Q: The target is an archaeal VapC9 PIN-like domain-containing protein: MGDVLIDACGWVALIDAGLNIDSALSSIVGPPHFILLTSVLEELNLIQEKRNLRNTIMLELLIQRSTIVDEDSGHTDDLLLEHATKNDIPLLTVDANLKRRCFESSVDVIEVMNQKKLRLISSL

The starting binder is a nanobody: QLQLVESGGGLVQAGGSMRLSCAASGTIGDYVVGWHRQAPGKQRELVAKINDDITYYDDSVKGRFTISRDNTKNTVYLQMNSLKVEDTAVYYCAAKDTENPPKRYWGQGTQVTVSS

Folding the sequences together gives this model.
Amino acid sequence: MGDVLIDACGWVALIDAGLNIDSALSSIVGPPHFILLTSVLEELNLIQEKRNLRNTIMLELLIQRSTIVDEDSGHTDDLLLEHATKNDIPLLTVDANLKRRCFESSVDVIEVMNQKKLRLISSL
Amino acid sequence: QLQLVESGGGLVQAGGSMRLSCAASGTIGDYVVGWHRQAPGKQRELVAKINDDITYYDDSVKGRFTISRDNTKNTVYLQMNSLKVEDTAVYYCAAKDTENPPKRYWGQGTQVTVSS
Repeated sequence: MGDVLIDACGWVALIDAGLNIDSALSSIVGPPHFILLTSVLEELNLIQEKRNLRNTIMLELLIQRSTIVDEDSGHTDDLLLEHATKNDIPLLTVDANLKRRCFESSVDVIEVMNQKKLRLISSL
Repeated sequence: QLQLVESGGGLVQAGGSMRLSCAASGTIGDYVVGWHRQAPGKQRELVAKINDDITYYDDSVKGRFTISRDNTKNTVYLQMNSLKVEDTAVYYCAAKDTENPPKRYWGQGTQVTVSS
């Protein structure tokens, strides 16, 4: 099992890309195991309401597969980086600022390329 | 196989400036690219890297060195200002491609010597 942290925009990008998520991630982390911070789940709920994604069965199934982690208070990006660093877990995101912080902190990043492929950005 | 060729090294006095170039034999637009250096008797160390215009610098060079790239020329640059004797090293261009797992490529190196 390969643990993966995903931020809210990463979840949306995966769904919008129409990727076979298990197949795409397995080439990077093996059989994926999703770690879902409660602050990310809250952001996803807001995004679903705003975009009228409430009928998206894929997101609901992925949430059901995830291990939900309660965290201390704080900004979601800080909590994601802290968890990724502590547990040596790659972080999937398309947010440029979070990518920059991962790049600077040596946290491995998984990104959606051209909304069709995933790639791993690791140390040089 | 991607080839990386460094140029621009040489001798410079402390406080001076120098620009290194790394020409790639193919497209590097989505790659992580950057520079390592190896001083005599020391291990090779990362100096700077860039991907999607996001940059990283080793603390020893922050504010003095600038990494950039020109994707139309498949070239990566390292502008080195306020050079110190401690910056004396062989500088190596490096790249990682977009495969899973990524393949790493090295250039041959270019000598930078900073004299007092």

Where do they meet?

A: The site spans a target helix bearing K99, R100, F103 and E104, strand residues M113 and K117 to I121, and a tail ending at L124. Residues are the binder's unless marked as the target's, and numbering is sequential along each chain, with no antibody scheme. All structures, gains, losses and neutral effects here are computed rather than measured.

Q: The first trial is A94K+P102V, in CDR3. A94 rests against target L124, and P102 grazes target L120 and S122. What happens?

A: The modelled interaction gets weaker than in the baseline, meaning the best design so far. No reliable binding arrangement emerges. A long, charged lysine may fit poorly against leucine, though neither mutation is tested alone.

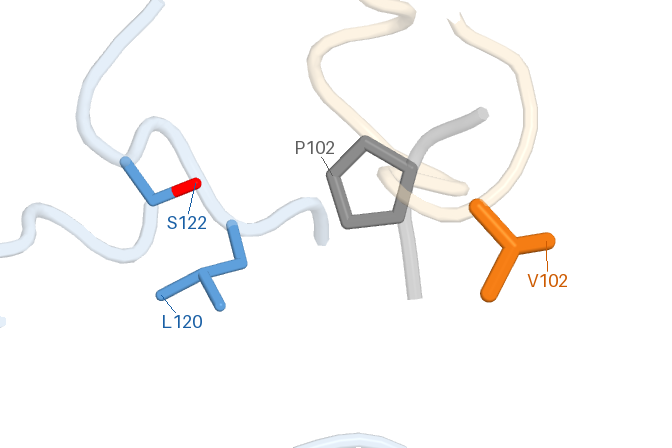
P102V beside target L120 and S122, with the old side chain gray, the new one orange and target residues blue. The close-ups each come from a single predicted structure, whose polar contacts are dashed; the text goes by what most predictions agree on, which may be fewer bonds.

Q: What about D30T+D52Y+Y56L? D30 has a backbone hydrogen bond to target R119, D52 forms a salt bridge with that arginine near target E111, and Y56 lies against target F103 and E104.

A: It comes out behind in the prediction, and its placement is uncertain. Removing two acids near a positive arginine may cost more than is gained by easing repulsion from the target's glutamate.

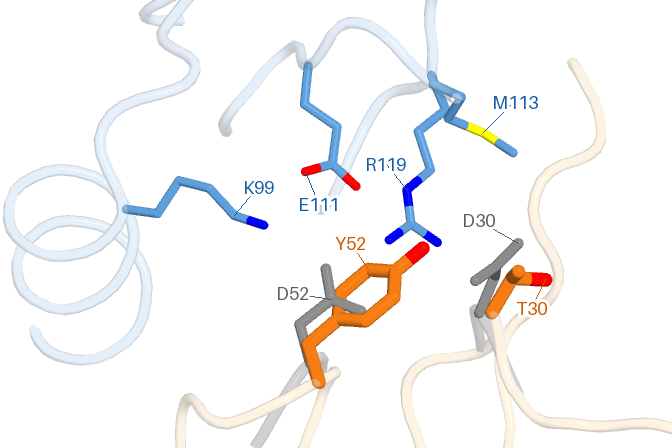
D52Y and D30T with target K99, E111, M113 and R119.

Q: And D52E+I54L, in CDR2? D52 pairs with target R119, while I54 leans on target R100 and F103.

A: The pair is predicted to be harmless but no improvement, so it is not kept. L54 makes the same contacts, as suits a similar hydrophobic residue. E52 finds no steady partner, K96 stops packing against target S123, and D30 trades its hydrogen bond to target R119 for a salt bridge, which may compensate.

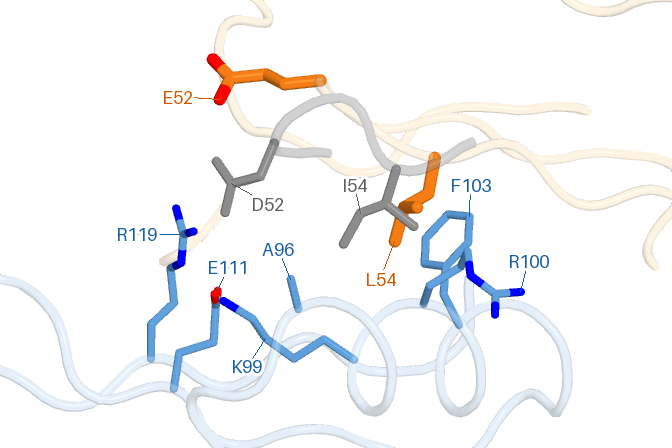
I54L and D52E with target R100, F103, E111 and R119.

Q: How does G34I+Y56F+R104H fare? Y56 contacts target F103 and E104, G34 skims target L124, and R104 skims target S123 and L124.

A: It is computed to be unfavorable, with no dependable structure to explain why. Isoleucine might crowd the target's tail where glycine leaves room, but a hydroxyl and a positive charge also disappear.

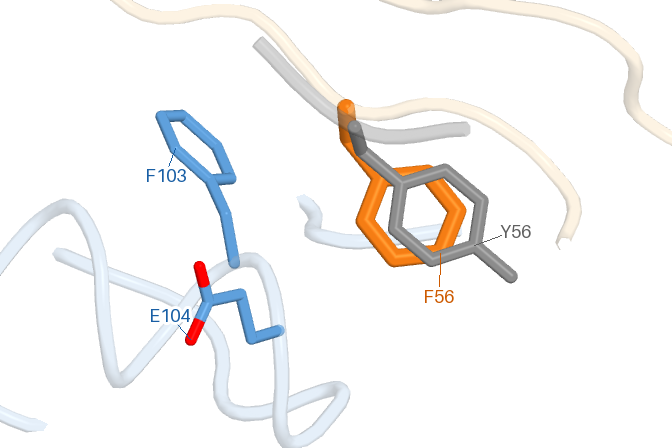
Y56F with target F103 and E104.

Q: I54E+P102A changes the isoleucine against target R100 and F103, and the proline brushing target L120 and S122. What is the effect?

A: It is predicted to destabilize the complex, and the new contacts cannot be trusted. Although glutamate could pair with arginine, position 54 probably needs hydrophobic packing, which would fit the tolerance of leucine.

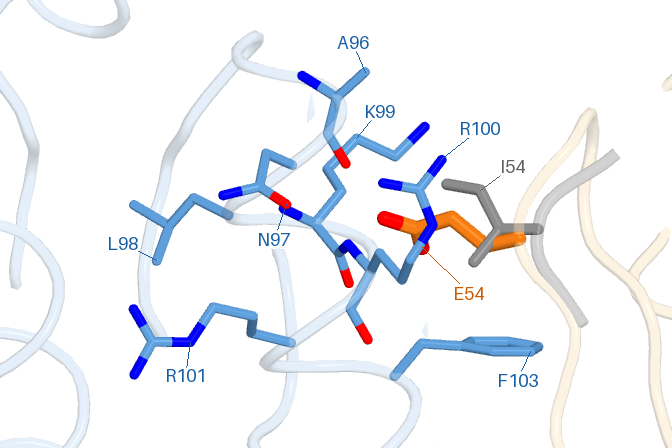
I54E with target K99, R100, R101 and F103.

Q: What of D30E+R104V? D30 hydrogen-bonds to target R119, and R104 lightly touches the target's tail.

A: The modelled interaction weakens, leaving no clear binding geometry. Position 30 keeps its charge, so the extra length or the loss of R104 could be responsible.

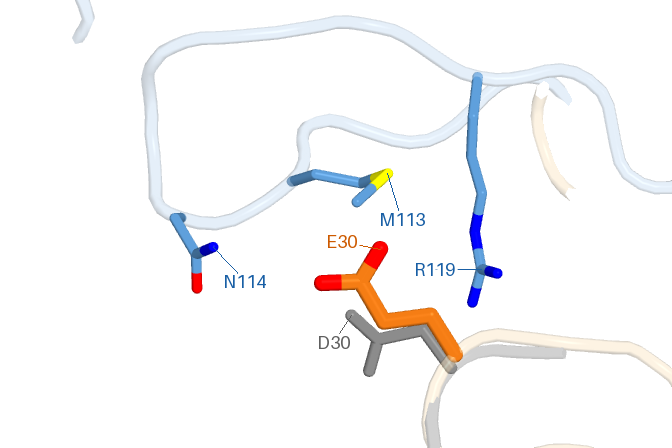
D30E with target M113, N114 and R119.

Q: And D52E alone, lengthening the acid that pairs with target R119 near target E111?

A: It is predicted to be harmful, and the binder cannot be placed with confidence. The contacts offer no explanation, but the neutral result alongside I54L suggests that neighbouring residues matter.

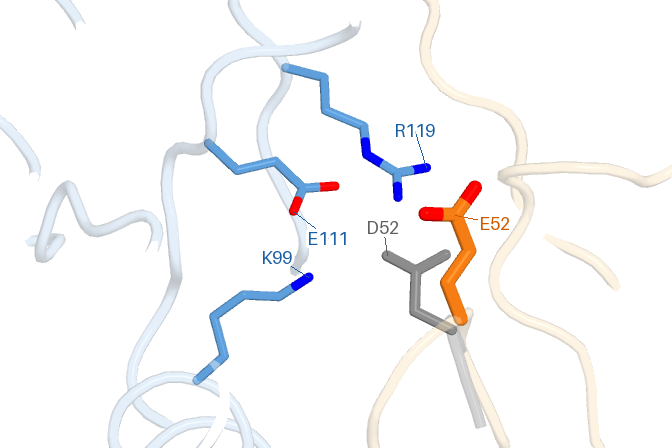
D52E with target K99, E111 and R119.

Q: Next is I54Q+A94M+K96H. I54 meets target R100 and F103, and A94 meets target L124. K96 hydrogen-bonds to target S122 and the backbone of target S123, and lies along target S123 and L124.

A: This variant falls behind in the prediction, without a settled position on the target. Both the helix and tail contacts may suffer, so no single mutation can be blamed.

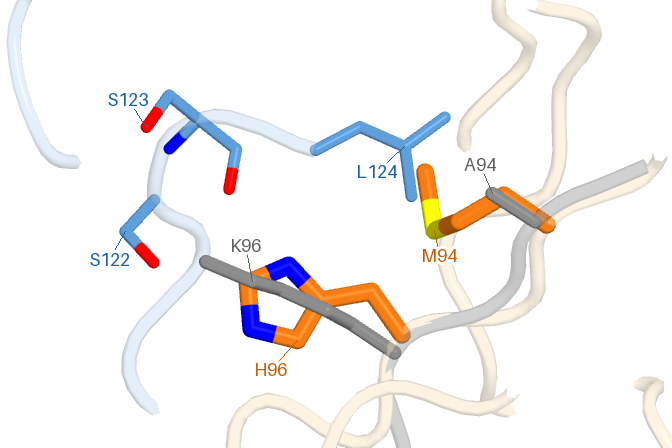
K96H and A94M with target S122, S123 and L124.

Q: What does N51F+T55I do? In CDR2, N51 sits against target F103, while T55 only grazes target F103 and E104.

A: The modelled interaction gets stronger, and both mutations enter the baseline. F51 packs against target F103 and I121, while I55 stays peripheral. K49 gains a hydrogen bond to the backbone of target F103, R104 settles against target L124, and D30 loses its hydrogen bond. An aromatic ring joining two hydrophobic target residues is the likely benefit, although it is not isolated.

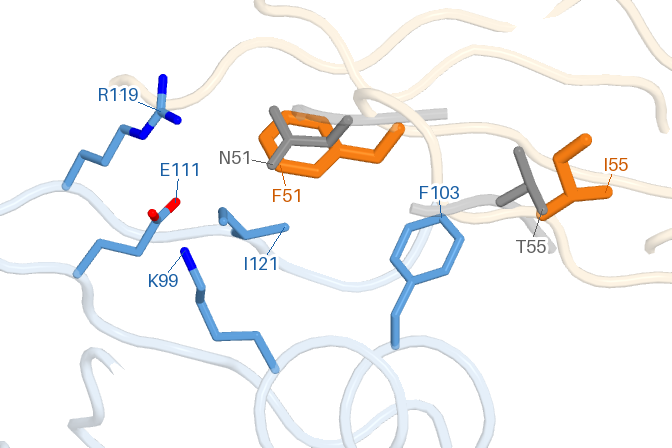
N51F and T55I with target F103, R119 and I121.

Q: From that baseline, what about G34E+I55W+N100D? G34 brushes target L124, and I55 brushes target F103 and E104. N100 touches target I28 and hydrogen-bonds to the backbone of target S27.

A: It is computed to be strongly unfavorable, and no trustworthy arrangement results. Burying an acid beside the target's leucine is one possible cause, and tryptophan's bulk is another.

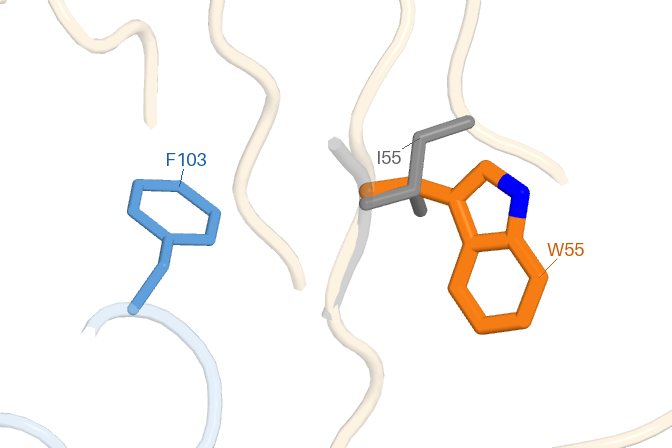
I55W with target F103.

Q: And V32T+A94F+K96T? All three original residues contact target L124. V32 also touches target F103, and K96 hydrogen-bonds to target S122 and S123.

A: The prediction puts it far behind, with its contacts unresolved. Added polarity at 32, bulk at 94 and a shorter reach at 96 may together spoil the pocket around the target's leucine.

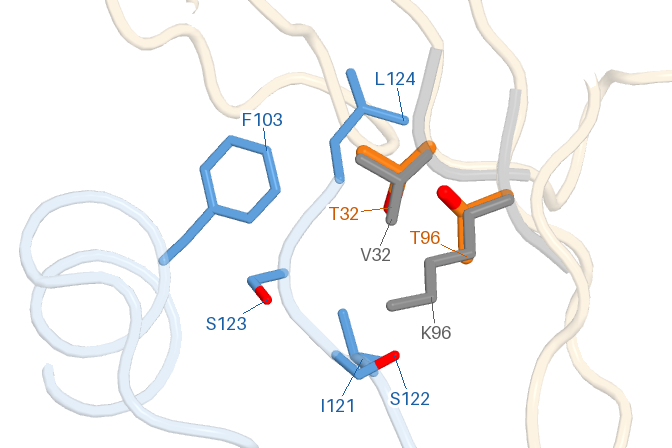
V32T and K96T with target F103, S122, S123 and L124.

Q: How about D30W+K49F+P102H? K49 bonds to the backbone of target F103 and lies against target F103 and L124. D30 now only skims target R119, and P102 skims target S122.

A: The set is predicted to destabilize the complex greatly, and its geometry is uncertain. Phenylalanine cannot supply lysine's side-chain hydrogen bond, which may contribute, as may the other new rings.

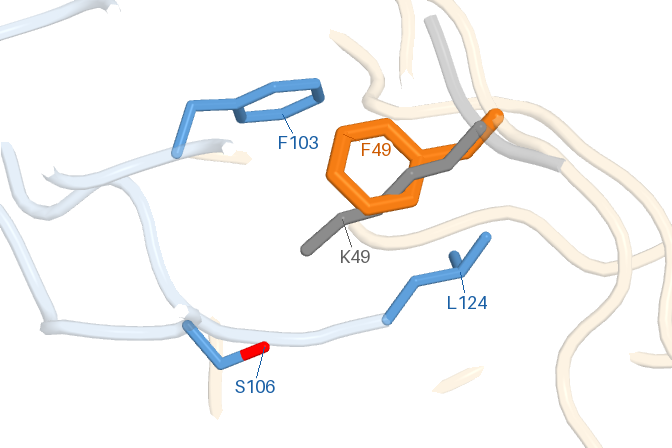
K49F with target F103, S106 and L124.

Q: What does D52E do on this baseline, where D52 has no steady target contact?

A: The modelled interaction gets much stronger, and the mutation is kept. E52 forms a salt bridge with target R119, F51 now packs against that arginine, and T98 gains a backbone-to-backbone hydrogen bond with target L120. The same mutation is predicted to be harmful in the starting design, so N51F+T55I changes its effect. Perhaps F51 helps hold the arginine where the longer acid reaches it.

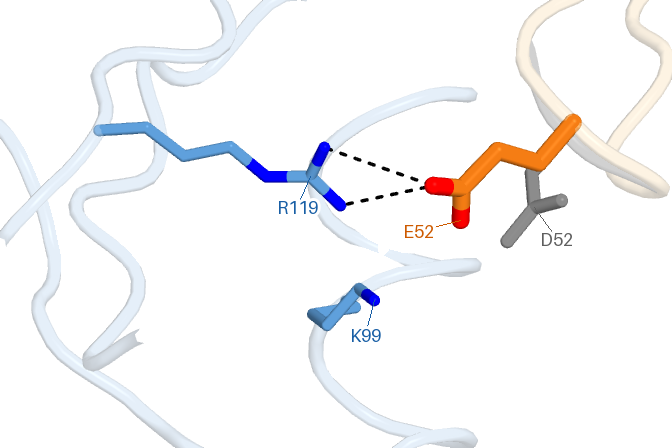
D52E with target K99 and R119.

Q: And V32Q, in CDR1, where valine nestles against target F103 and L124?

A: It is predicted to be very harmful. Q32 keeps both contacts and adds a hydrogen bond to the backbone of target S122, but T98 loses its backbone bond to target L120. A longer, polar residue probably suits this hydrophobic spot poorly, despite the new bond.

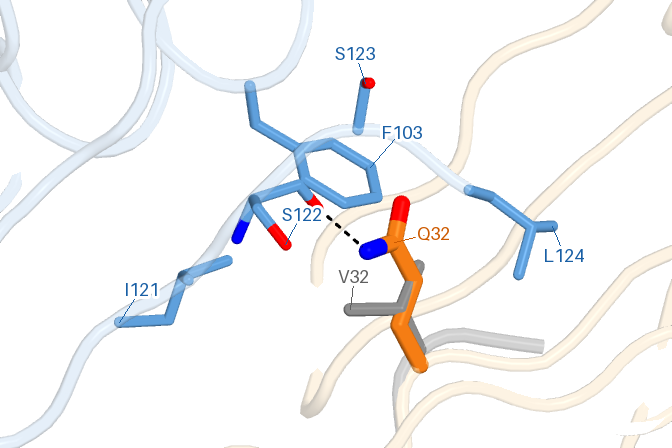
V32Q with target F103, S122 and L124.

Q: K96D reverses the charge of the lysine that bonds to target S122 and S123 and rests on target S123 and L124. What follows?

A: It comes out far behind in the prediction. D96 still bonds to target S122 and touches target L124, but the backbone bond to target S123 passes to K49. T98 loses both its bond and its packing with target L120. The short acid may shift the target's tail or be repelled by its terminal carboxylate.

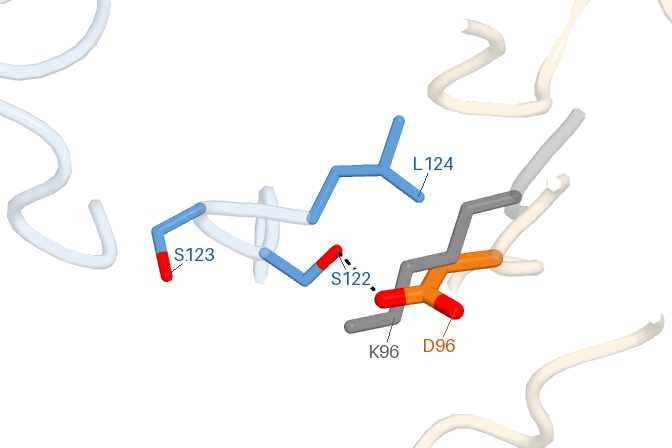
K96D with target S122, S123 and L124.

Q: What about I50F+E99Y+P102A? I50 grazes target F103, E99 grazes target L120, and P102 now packs against that leucine.

A: The combination is predicted to stabilize the complex and becomes the baseline. Y99 lies across target M113, K117 and R119, F50 remains marginal, and A102 has no steady contact. K49 gains hydrogen bonds to target S106 and S123, while H36 loses its bond to target L124, Y56 leaves target F103, and K96 packs less against the tail. Tyrosine covering methionine and the hydrocarbon stems of two basic residues plausibly helps, though the three mutations share the credit.

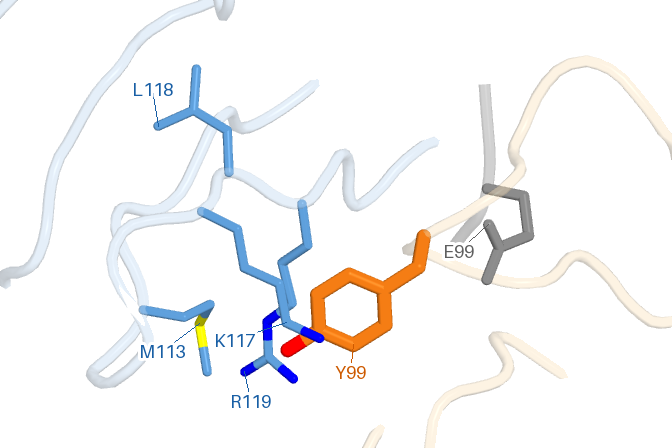
E99Y with target M113, K117, L118 and R119.

Q: And K96V, with K96 now hydrogen-bonding to target S122 and the backbone of target S123?

A: It is computed to be unfavorable and is not kept. V96 touches target L124 but makes neither bond. K49 loses its bonds to target S106 and S123, and D30 loses a salt bridge with target R119. Extra packing by V32 and Y56, and a salt bridge from D53 to target R100, apparently cannot replace that polar network.

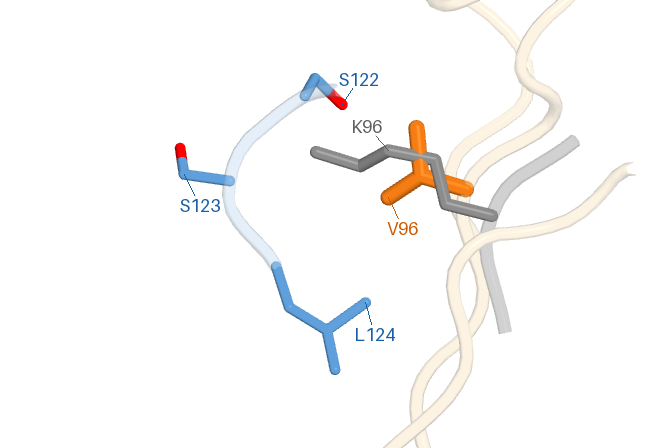
K96V with target S122, S123 and L124.

Q: Which design is best overall?

A: The one carrying I50F+N51F+D52E+T55I+E99Y+P102A: QLQLVESGGGLVQAGGSMRLSCAASGTIGDYVVGWHRQAPGKQRELVAKFFEDIIYYDDSVKGRFTISRDNTKNTVYLQMNSLKVEDTAVYYCAAKDTYNPAKRYWGQGTQVTVSS

It comes out far ahead of the start in the prediction, with a confidently modelled interface in which E52 pairs with both target K99 and R119.

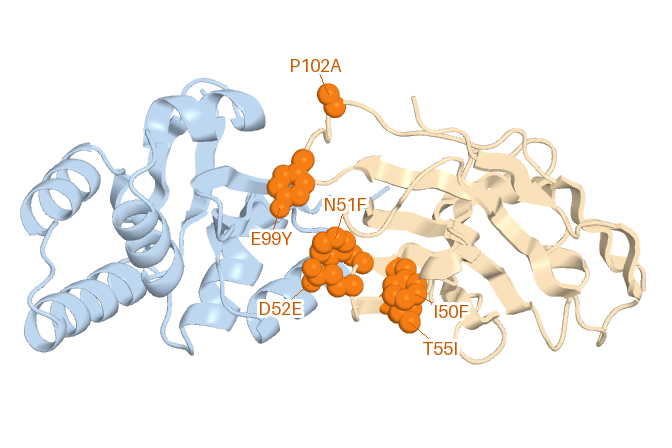
The final complex, with the target pale blue, the binder pale orange and side chains that differ from the start as orange spheres.

Q: What does this target want from a binder?

A: The predictions favor hydrophobic cover for target F103, I121 and L124: valine at 32, phenylalanine at 51 and an aliphatic residue at 54. Around target R119, they favor aspartate at 30, tyrosine at 99 and glutamate at 52, the last helping only with N51F+T55I present. They also favor lysines at 49 and 96 to hydrogen-bond with the target's serines, and T98 pairing backbones with target L120.

They argue against a polar residue at 32 and against replacing K96. Larger residues at 34 or 94 and polar ones at 54 also look risky, although that evidence, like the support for the aromatic rings, comes only from combined mutations.